# Substitutions in a minibinder against a SiaC family protein

Target, a SiaC family regulatory phosphoprotein domain-containing protein from unclassified Bacteroidota: MNTLRIESTEISPKIVYDANKYHFEIIGESRPENVREFYDPVIEWMDNFINEINIEKELNFDFKLEYFNSSSAKYILDILYKLTEYNAKGLIITINWYYEDGDDDMLEAGQEMSRMVSFKFNYVIILD

Starting design, an 82-residue minibinder: NRTPDGLTIEEAREQKQERFKLDQIEFLADAILEYRAQLRELARQGALGSAEGKRVYRQRQERLPAAKQYTERLEAFRAAHQ

Predicted starting complex, target first:
């Protein structure tokens, strides 16, 4: 399966799902004008990937979000639910939620999403 | 050093952080409404006592105090920016 690559814009994040290295990441700010148009291909890619999972591998997913609005939050939650489906298939998954030192709101956002999907995150502080 | 809006860099950062918190409050409030809708559907199906019904009820109850507090903050923020 080909790697999913979406370049960032001023209002949408960079997305790289490396299906060979089993390293997925979302980086930047998410407030796209059409959130469904931006995220539907991402969800579709993830739906297709479930058929190609190699459970001998371990997936690392880095969430390096600087900002996201409420509509993006709903899709981020959907991405997290897809990861729990991968884990239910036997894939070992590490979710790394990045937050800047002093950004309690971003940390709390990750903690709330972790509770919603009932899946443990690693929280990685970004220091200056 | 000022942004195009006339804010200092620190002021712009603080404003963005507050907007983020308000967006997360909106997301949480919407999630509470979705839990309530799920509970109504489970009640219609006679499944409130099921494992799913109990789980959804707990999730709603655990988040309800925070959602109320965040809603009050959202209303205060909107009033201050009329």
């Amino acid at each position: 399966m080909n790697t999913l690559r979406i370049e960032s814009t001023e209002i949408s994040p960079k997305i790289v799902y490396d299906a060979n290295k089993y390293h997925f990441e979302i980086i930047g700010e998410s407030r796209p004008e059409n959130v469904r148009e931006f995220y539907d291909p991402v969800i579709e890619w993830m739906d297709n990937f479930i058929n190609e999972i190699n459970i001998e591998k371990e997936l690392n997913f880095d969430f390096k979000l600087e900002y996201f609005n409420s509509s993006s939050a709903k899709y981020i939650l959907d991405i997290l639910y897809k990861l729990t489906e991968y884990n239910a298939k036997g894939l070992i998954i590490t979710i790394n939620w990045y937050y800047e030192d002093g950004d309690d709101d971003m940390l709390e956002a990750g903690q709330e999403m972790s509770r919603m999907v009932s899946f443990k995150f690693n929280y990685v502080i970004i220091l200056d | 050093n000022r942004t195009p809006d006339g804010l200092t860099i620190e002021e712009a950062r603080e404003q963005k952080q507050e907007r983020f918190k308000l967006d997360q409050i909106e997301f949480l409030a919407d999630a509470i409404l979705e839990y309530r809708a799920q509970l109504r559907e489970l009640a219609r199906q006679g499944a409130l006592g099921s494992a799913e019904g109990k789980r959804v009820y707990r999730q709603r109850q655990e988040r309800l105090p925070a959602a109320k507090q965040y809603t009050e903050r959202l209303e205060a923020f909107r009033a201050a920016h009329q």

The target site combined a helical surface, including S70, A73, K74, L77, Y81 and a stretch from D105 to M116, with loops carrying E29 and E66 through N69. It mixed hydrophobic and charged side chains. All structures and binding effects described here were computed, and none were measured.

Each candidate was made by substituting binder residues in the working design, the best one so far, and was compared with it. The starting design could not be placed on the target with confidence.

## 1. D23Y+D30N+Y70K

Against the target, the D23Y+D30N+Y70K candidate was predicted to perform worse than the starting design. It removed two negative charges from binder helix 1 and exchanged an aromatic ring on helix 2 for lysine. Neither design had a reliable pose, so contacts could not explain the difference.

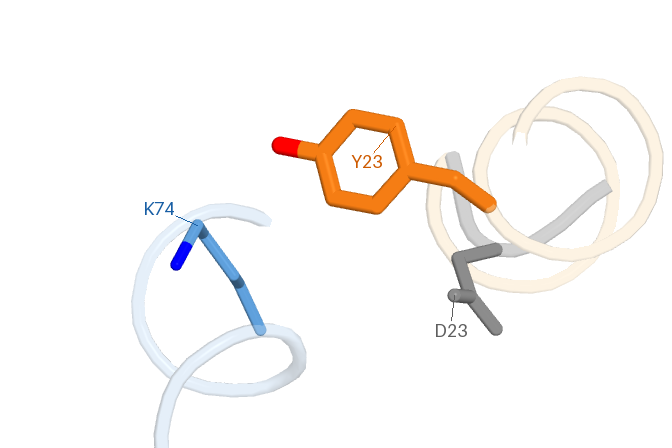
D23Y is shown near target K74, with the old side chain gray, the new one orange and target residues blue. Dashes in these pictures mark polar contacts in a single prediction; the text follows the consensus of the predictions, so the two can differ.

## 2. F20Y+D23Y+E26H

With F20Y+D23Y+E26H present, the binder's hold was predicted to loosen. Along helix 1, a phenyl ring gained a hydroxyl and two acids became bulkier rings. The pose stayed uncertain. D23Y had also appeared in the first candidate, but neither comparison isolated it.

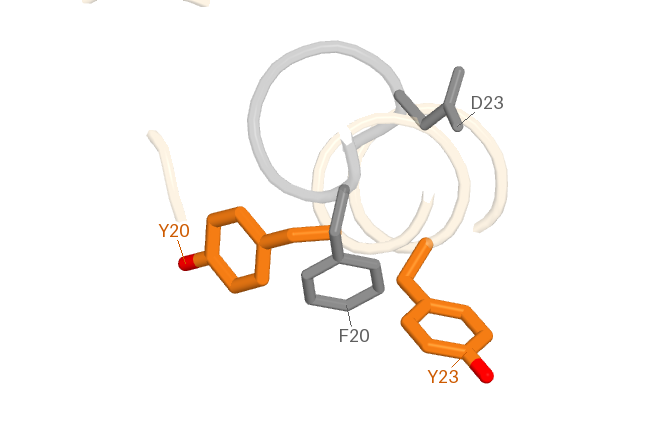
F20Y and D23Y are shown, with no target residue close enough to be drawn.

## 3. F20V

F20V lowered the predicted affinity. Valine kept this helix 1 position hydrophobic but was much smaller than phenylalanine and branched near the backbone. Lost surface area or poorer helix propensity might have mattered, though no dependable pose was available to check either idea.

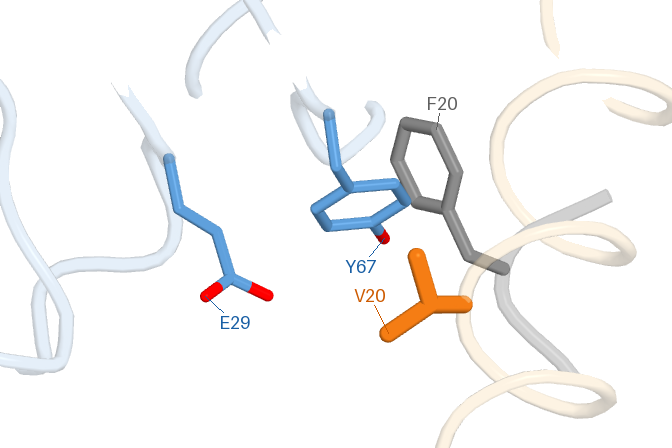
F20V is shown with target E29 and Y67.

## 4. F20W+Q24L

The F20W+Q24L candidate performed worse than the working design in the prediction. It enlarged the ring at binder position 20 and replaced an amide one turn away with leucine. The added hydrophobic bulk did not settle the binder onto the target.

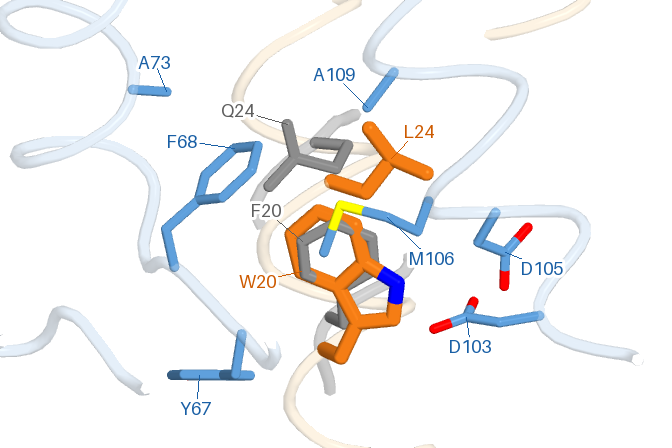
F20W and Q24L are shown with target residues including Y67, F68, M106 and A109.

## 5. F27D

Once F27D was introduced, the modelled hold on the target weakened. A large nonpolar ring on helix 1 became a short carboxylate, which is costly to bury. That offered a possible reason, but the binder's placement remained unresolved.

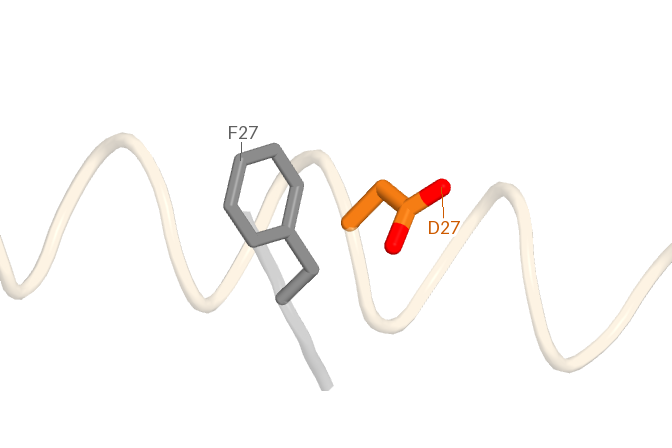
F27D is shown, with no target residue near enough to appear.

## 6. R19S

R19S reduced the computed affinity. Serine removed a long, positively charged side chain from helix 1 and generally supports helices less well than arginine. Without a trustworthy pose, effects on the fold and the interface could not be separated.

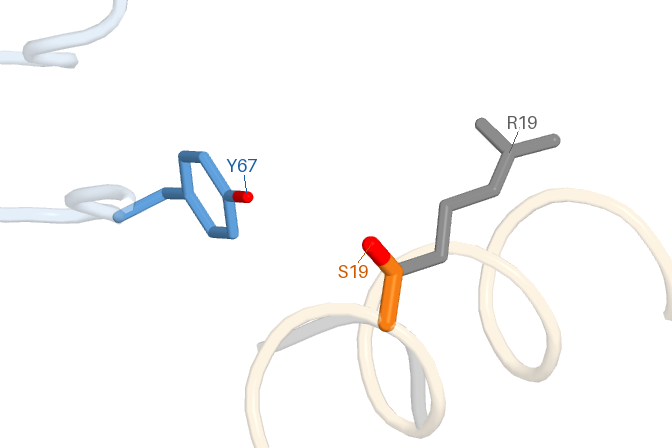
R19S is shown with target Y67.

## 7. F20M+F27S

Against the target, F20M+F27S was expected to do worse than the working design. Two aromatic rings on the same face of helix 1 gave way to a flexible thioether and a small hydroxyl side chain. Again, no convincing pose emerged.

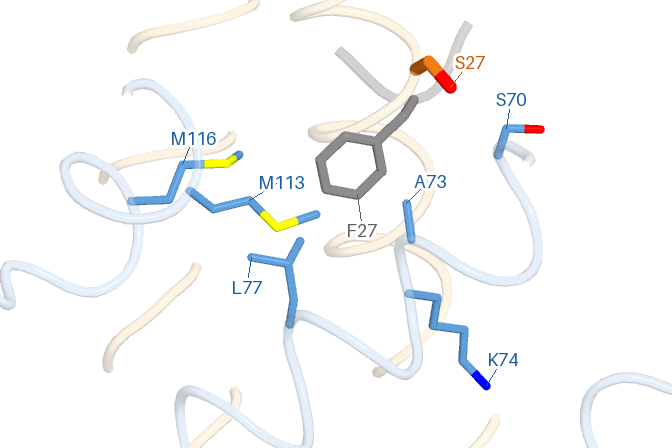
F27S is shown with target residues including S70, A73, K74 and L77.

## 8. Q24E

With Q24E in place, the predicted hold loosened. The substitution added a negative charge to helix 1 with almost no change in shape. Repulsion from the target's acidic residues was conceivable, but the orientation was too uncertain to establish it.

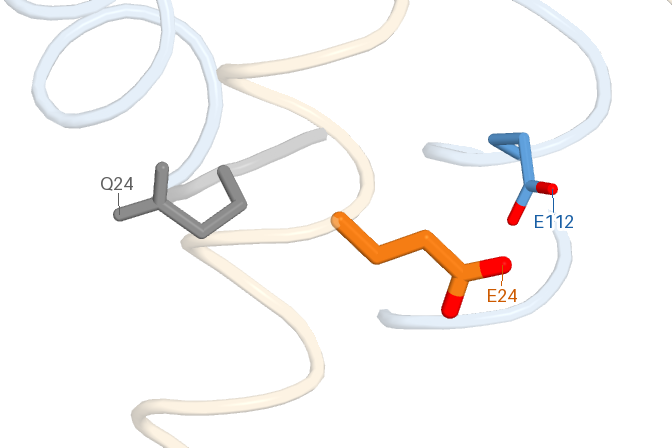
Q24E is shown with target E112.

## 9. F20L+R63K

F20L+R63K lowered the modelled affinity. Both substitutions were conservative, keeping a hydrophobe on helix 1 and a positive charge on helix 2. No reliable contacts were available to explain the result, and the starting design remained the working design.

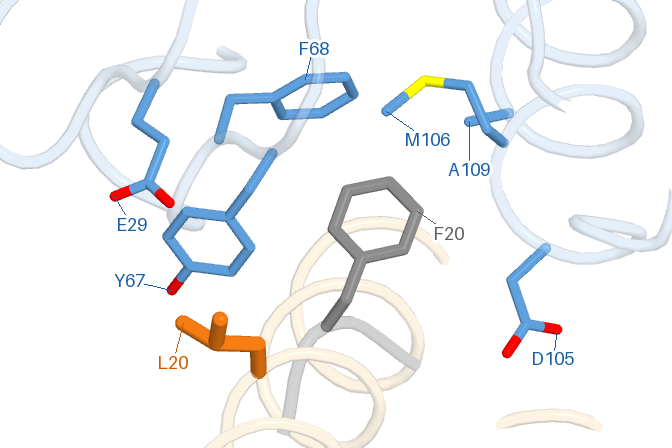
F20L is shown with target residues including Y67, F68, M106 and A109.

## 10. A31L+K54Q+Q59E

The A31L+K54Q+Q59E candidate was predicted to perform far better than the working design. The binder now had a credible pose, in which L31 on helix 1 packed against target L77. Leucine reaches farther than alanine and plausibly supplied a useful hydrophobic contact.

Binder Q54 and E59, on helix 2, made no persistent contact with the target, though they shifted the net charge toward negative. No substitution could be credited individually, and all three were carried forward.

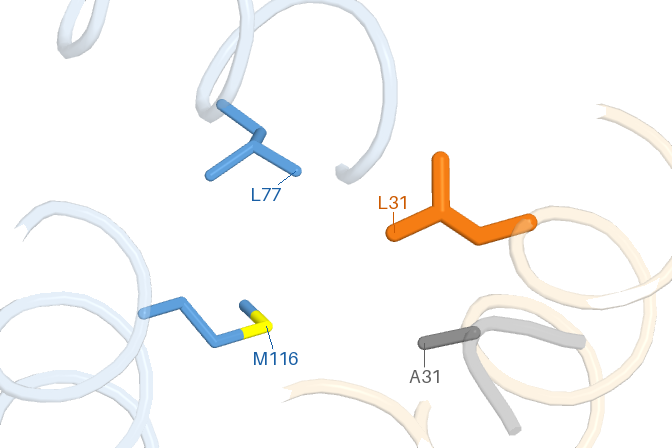
A31L is shown with target L77 and M116.

## 11. D30N+Y70W

With D30N+Y70W present, the binder's hold was predicted to tighten. On helix 2, Y70 had rested against target E112, whereas W70 lay against target D105, E108 and A109. The broader indole may have covered alanine and the nonpolar parts of the acidic side chains more effectively. Binder N30 had no lasting target contact, nor had D30.

Elsewhere, binder E26 gained a hydrogen bond to target S70, and binder R73 a salt bridge with target D105. Binder R63 moved from target Y81 to M116, and binder L31 left target L77, so that leucine contact appeared dispensable. Both substitutions entered the working design, their separate effects unknown.

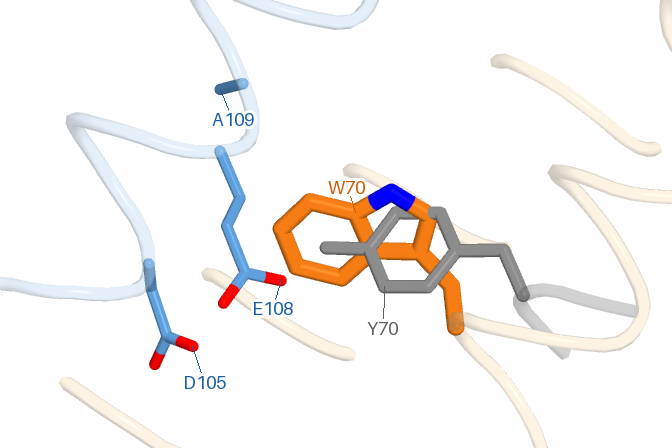
Y70W is shown with target D105, E108 and A109.

## 12. A66L

A66L raised the predicted affinity. On helix 2, A66 had touched target E112, while the longer L66 packed against target M116. Leucine and methionine make a natural nonpolar pairing, which probably contributed to the gain.

Binder A67 also met target M116, binder W70 reached target E112, and binder R63 regained target Y81. In exchange, binder F27 lost target M113 and M116, and binder E26 lost its hydrogen bond to target S70. This single substitution apparently reseated the interface, and it was carried forward.

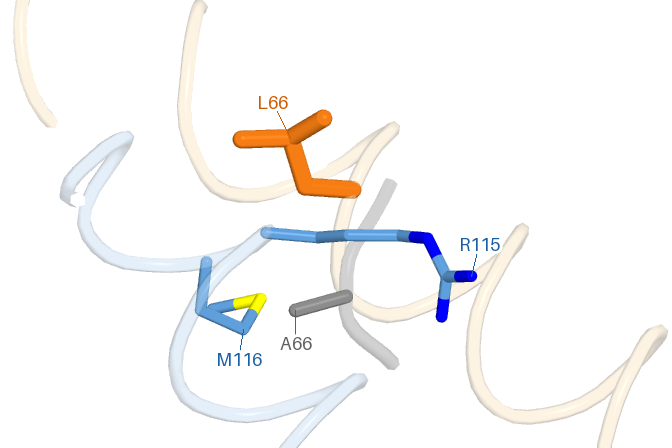
A66L is shown with target R115 and M116.

## 13. F20N

Against the target, the F20N candidate was predicted to perform far worse than the working design. Binder F20 had nestled among target Y67, F68, D105, M106 and A109. With asparagine there, the binder no longer had a well-defined pose.

A small polar amide was presumably a poor replacement in this largely hydrophobic pocket. The earlier loss with valine alone, although on a design of uncertain pose, suggested that size and shape mattered as well as hydrophobicity.

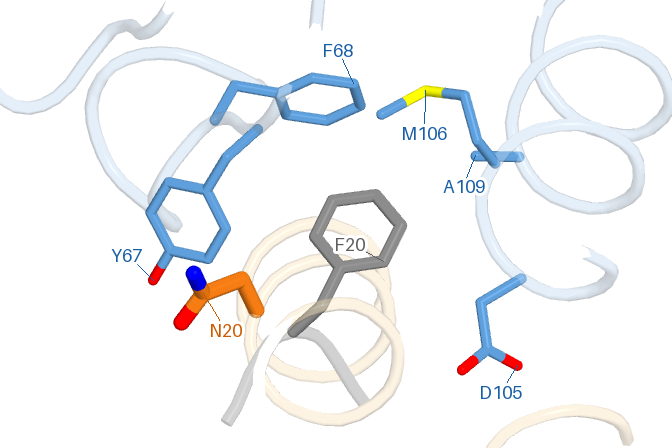
F20N is shown with target Y67, F68, D105, M106 and A109.

## 14. E26S

With E26S in place, the modelled hold stayed about the same. On helix 1, E26 had packed against target S70, which the shorter serine only grazed. Binder L31 shifted from target K74 to M116, and binder F27 reached target M113. Binder L66 lost target M116, while binder R63 traded packing for a hydrogen bond at target Y81.

The glutamate therefore seemed inessential, or these adjustments compensated for it. The working design kept E26.

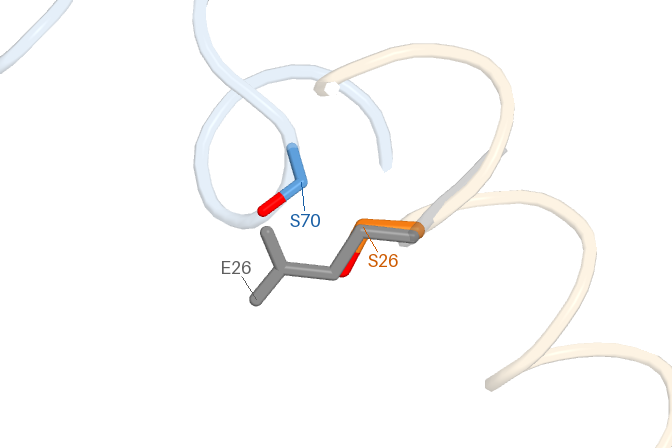
E26S is shown with target S70.

## 15. K21Y+Q69E

K21Y+Q69E sharply lowered the predicted affinity. On helix 1, K21 had formed a salt bridge with target D105. Tyrosine still packed there and made a hydrogen bond, but could not pair charges. On helix 2, Q69 had made no regular target contact, whereas E69 sat close to the like charges of target E108 and E112.

Lost attraction and added repulsion were both plausible causes. Binder L66 and A67 also left target M116, and new hydrogen bonds to target S70 and D105 evidently did not compensate. The candidate was set aside.

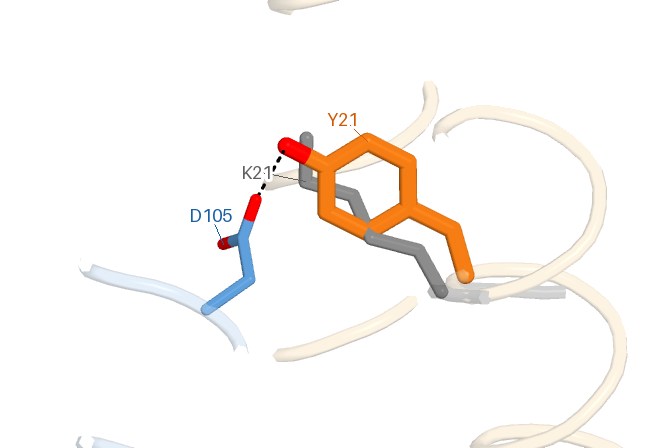
K21Y is shown with target D105.

## 16. Q38R+R73D+H81R

The Q38R+R73D+H81R candidate was computed to perform on par with the working design. Binder positions 38 and 81 had no sustained target contact before or after. On helix 2, R73 had formed a salt bridge with target E112 while lying near the positive target R115. D73 gave up both interactions and approached the negative target D105.

Binder L66 and A67 lost target M116, but binder R63 hydrogen-bonded to that residue's backbone and binder F27 gained target M113. Such exchanges, or the added arginines, may have offset the charge reversal. The working design was unchanged.

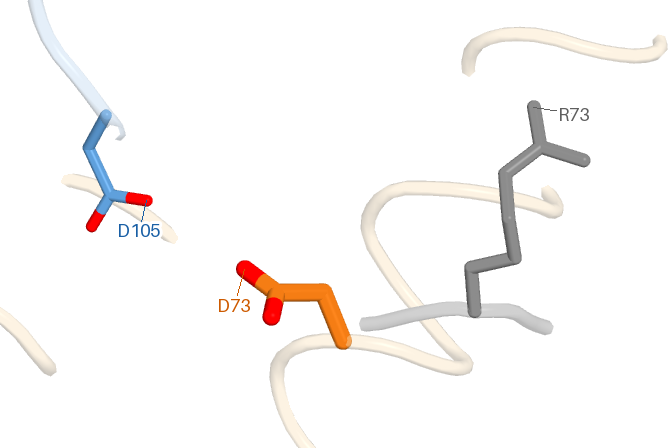
R73D is shown with target D105.

## 17. Q45E+R73D+R78N

With Q45E+R73D+R78N present, the predicted hold loosened greatly. Binder D73 again lacked the salt bridge to target E112, this time lying near target E108. Binder positions 45 and 78 did not steadily engage the target in either design. Binder Q24 gained contact with target F68, while binder D23, L31 and R63 lost their packing against target S70, K74 and Y81, respectively.

R73D had been tolerated in the previous candidate, so it was not a sufficient explanation. Here every substitution made the binder more negative, which may have suited the acidic patch poorly. None was retained.

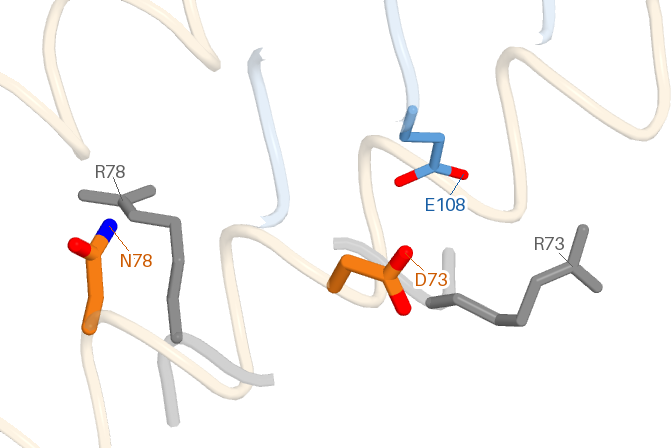
R73D and R78N are shown with target E108.

## 18. D23N+F27Y+R73W

D23N+F27Y+R73W caused a large drop in predicted affinity, and the pose became unreliable. Binder D23 had hydrogen-bonded to target Y67 and packed against target N69 and S70. Binder F27 had lain against target S70, A73, K74 and L77, and binder R73 had paired with target E112.

The amide may have weakened the hydrogen bond, the added hydroxyl may have fitted poorly on a nonpolar surface, and tryptophan could not form the salt bridge. Their contributions could not be separated, and the candidate was dropped.

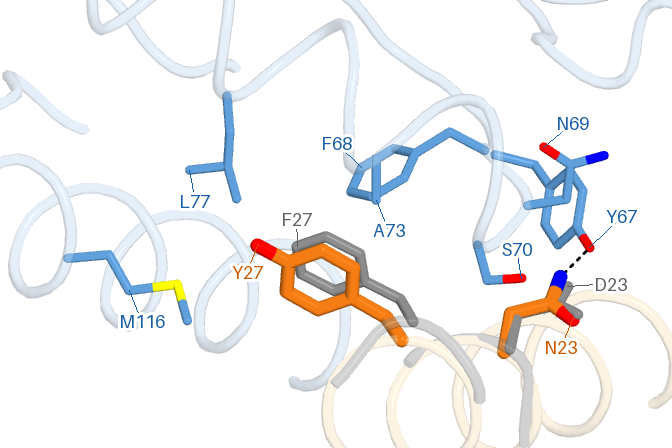
F27Y and D23N are shown with target residues including Y67, N69, S70, A73 and L77.

## The final design and what the target favors

The best design was candidate 12, carrying D30N+A31L+K54Q+Q59E+A66L+Y70W. It had a confidently modelled interface and was predicted to bind far better than the starting design.

Final design: NRTPDGLTIEEAREQKQERFKLDQIEFLANLILEYRAQLRELARQGALGSAEGQRVYRERQERLPLAKQWTERLEAFRAAHQ

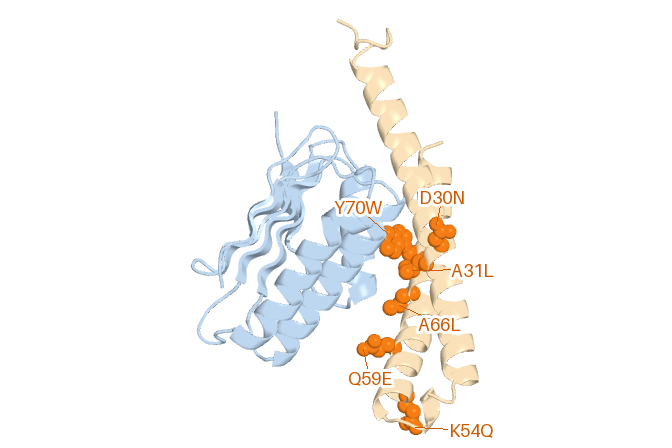
The whole final complex is shown, with the target pale blue, the binder pale orange and side chains that differ from the start as orange spheres.

The predictions favored a hydrophobic core spread over both binder helices. On helix 1, F20 filled the pocket around target Y67, F68, M106 and A109, and F27 covered target A73 and L77. Every candidate that replaced either phenylalanine fared worse. On helix 2, L66 and A67 met target M116, and W70 lay across target E112, M113 and M116. Leucine over alanine at position 66 was the only gain isolated to one substitution, while W70 and L31, the latter ending against target K74, arrived in groups.

Around this core, the models favored complementary polar groups. Binder K16, K21 and R73 paired with target E29, D105 and E112, respectively. Binder E34 paired with target K74, and binder D23 hydrogen-bonded to target Y67, although none of these pairings was tested alone. Binder position 26 tolerated serine, and position 73 tolerated aspartate in one combination.

The predictions argued against small or polar replacements at binder positions 20 and 27, and against combinations that made the binder more negative near target D105, E108 and E112.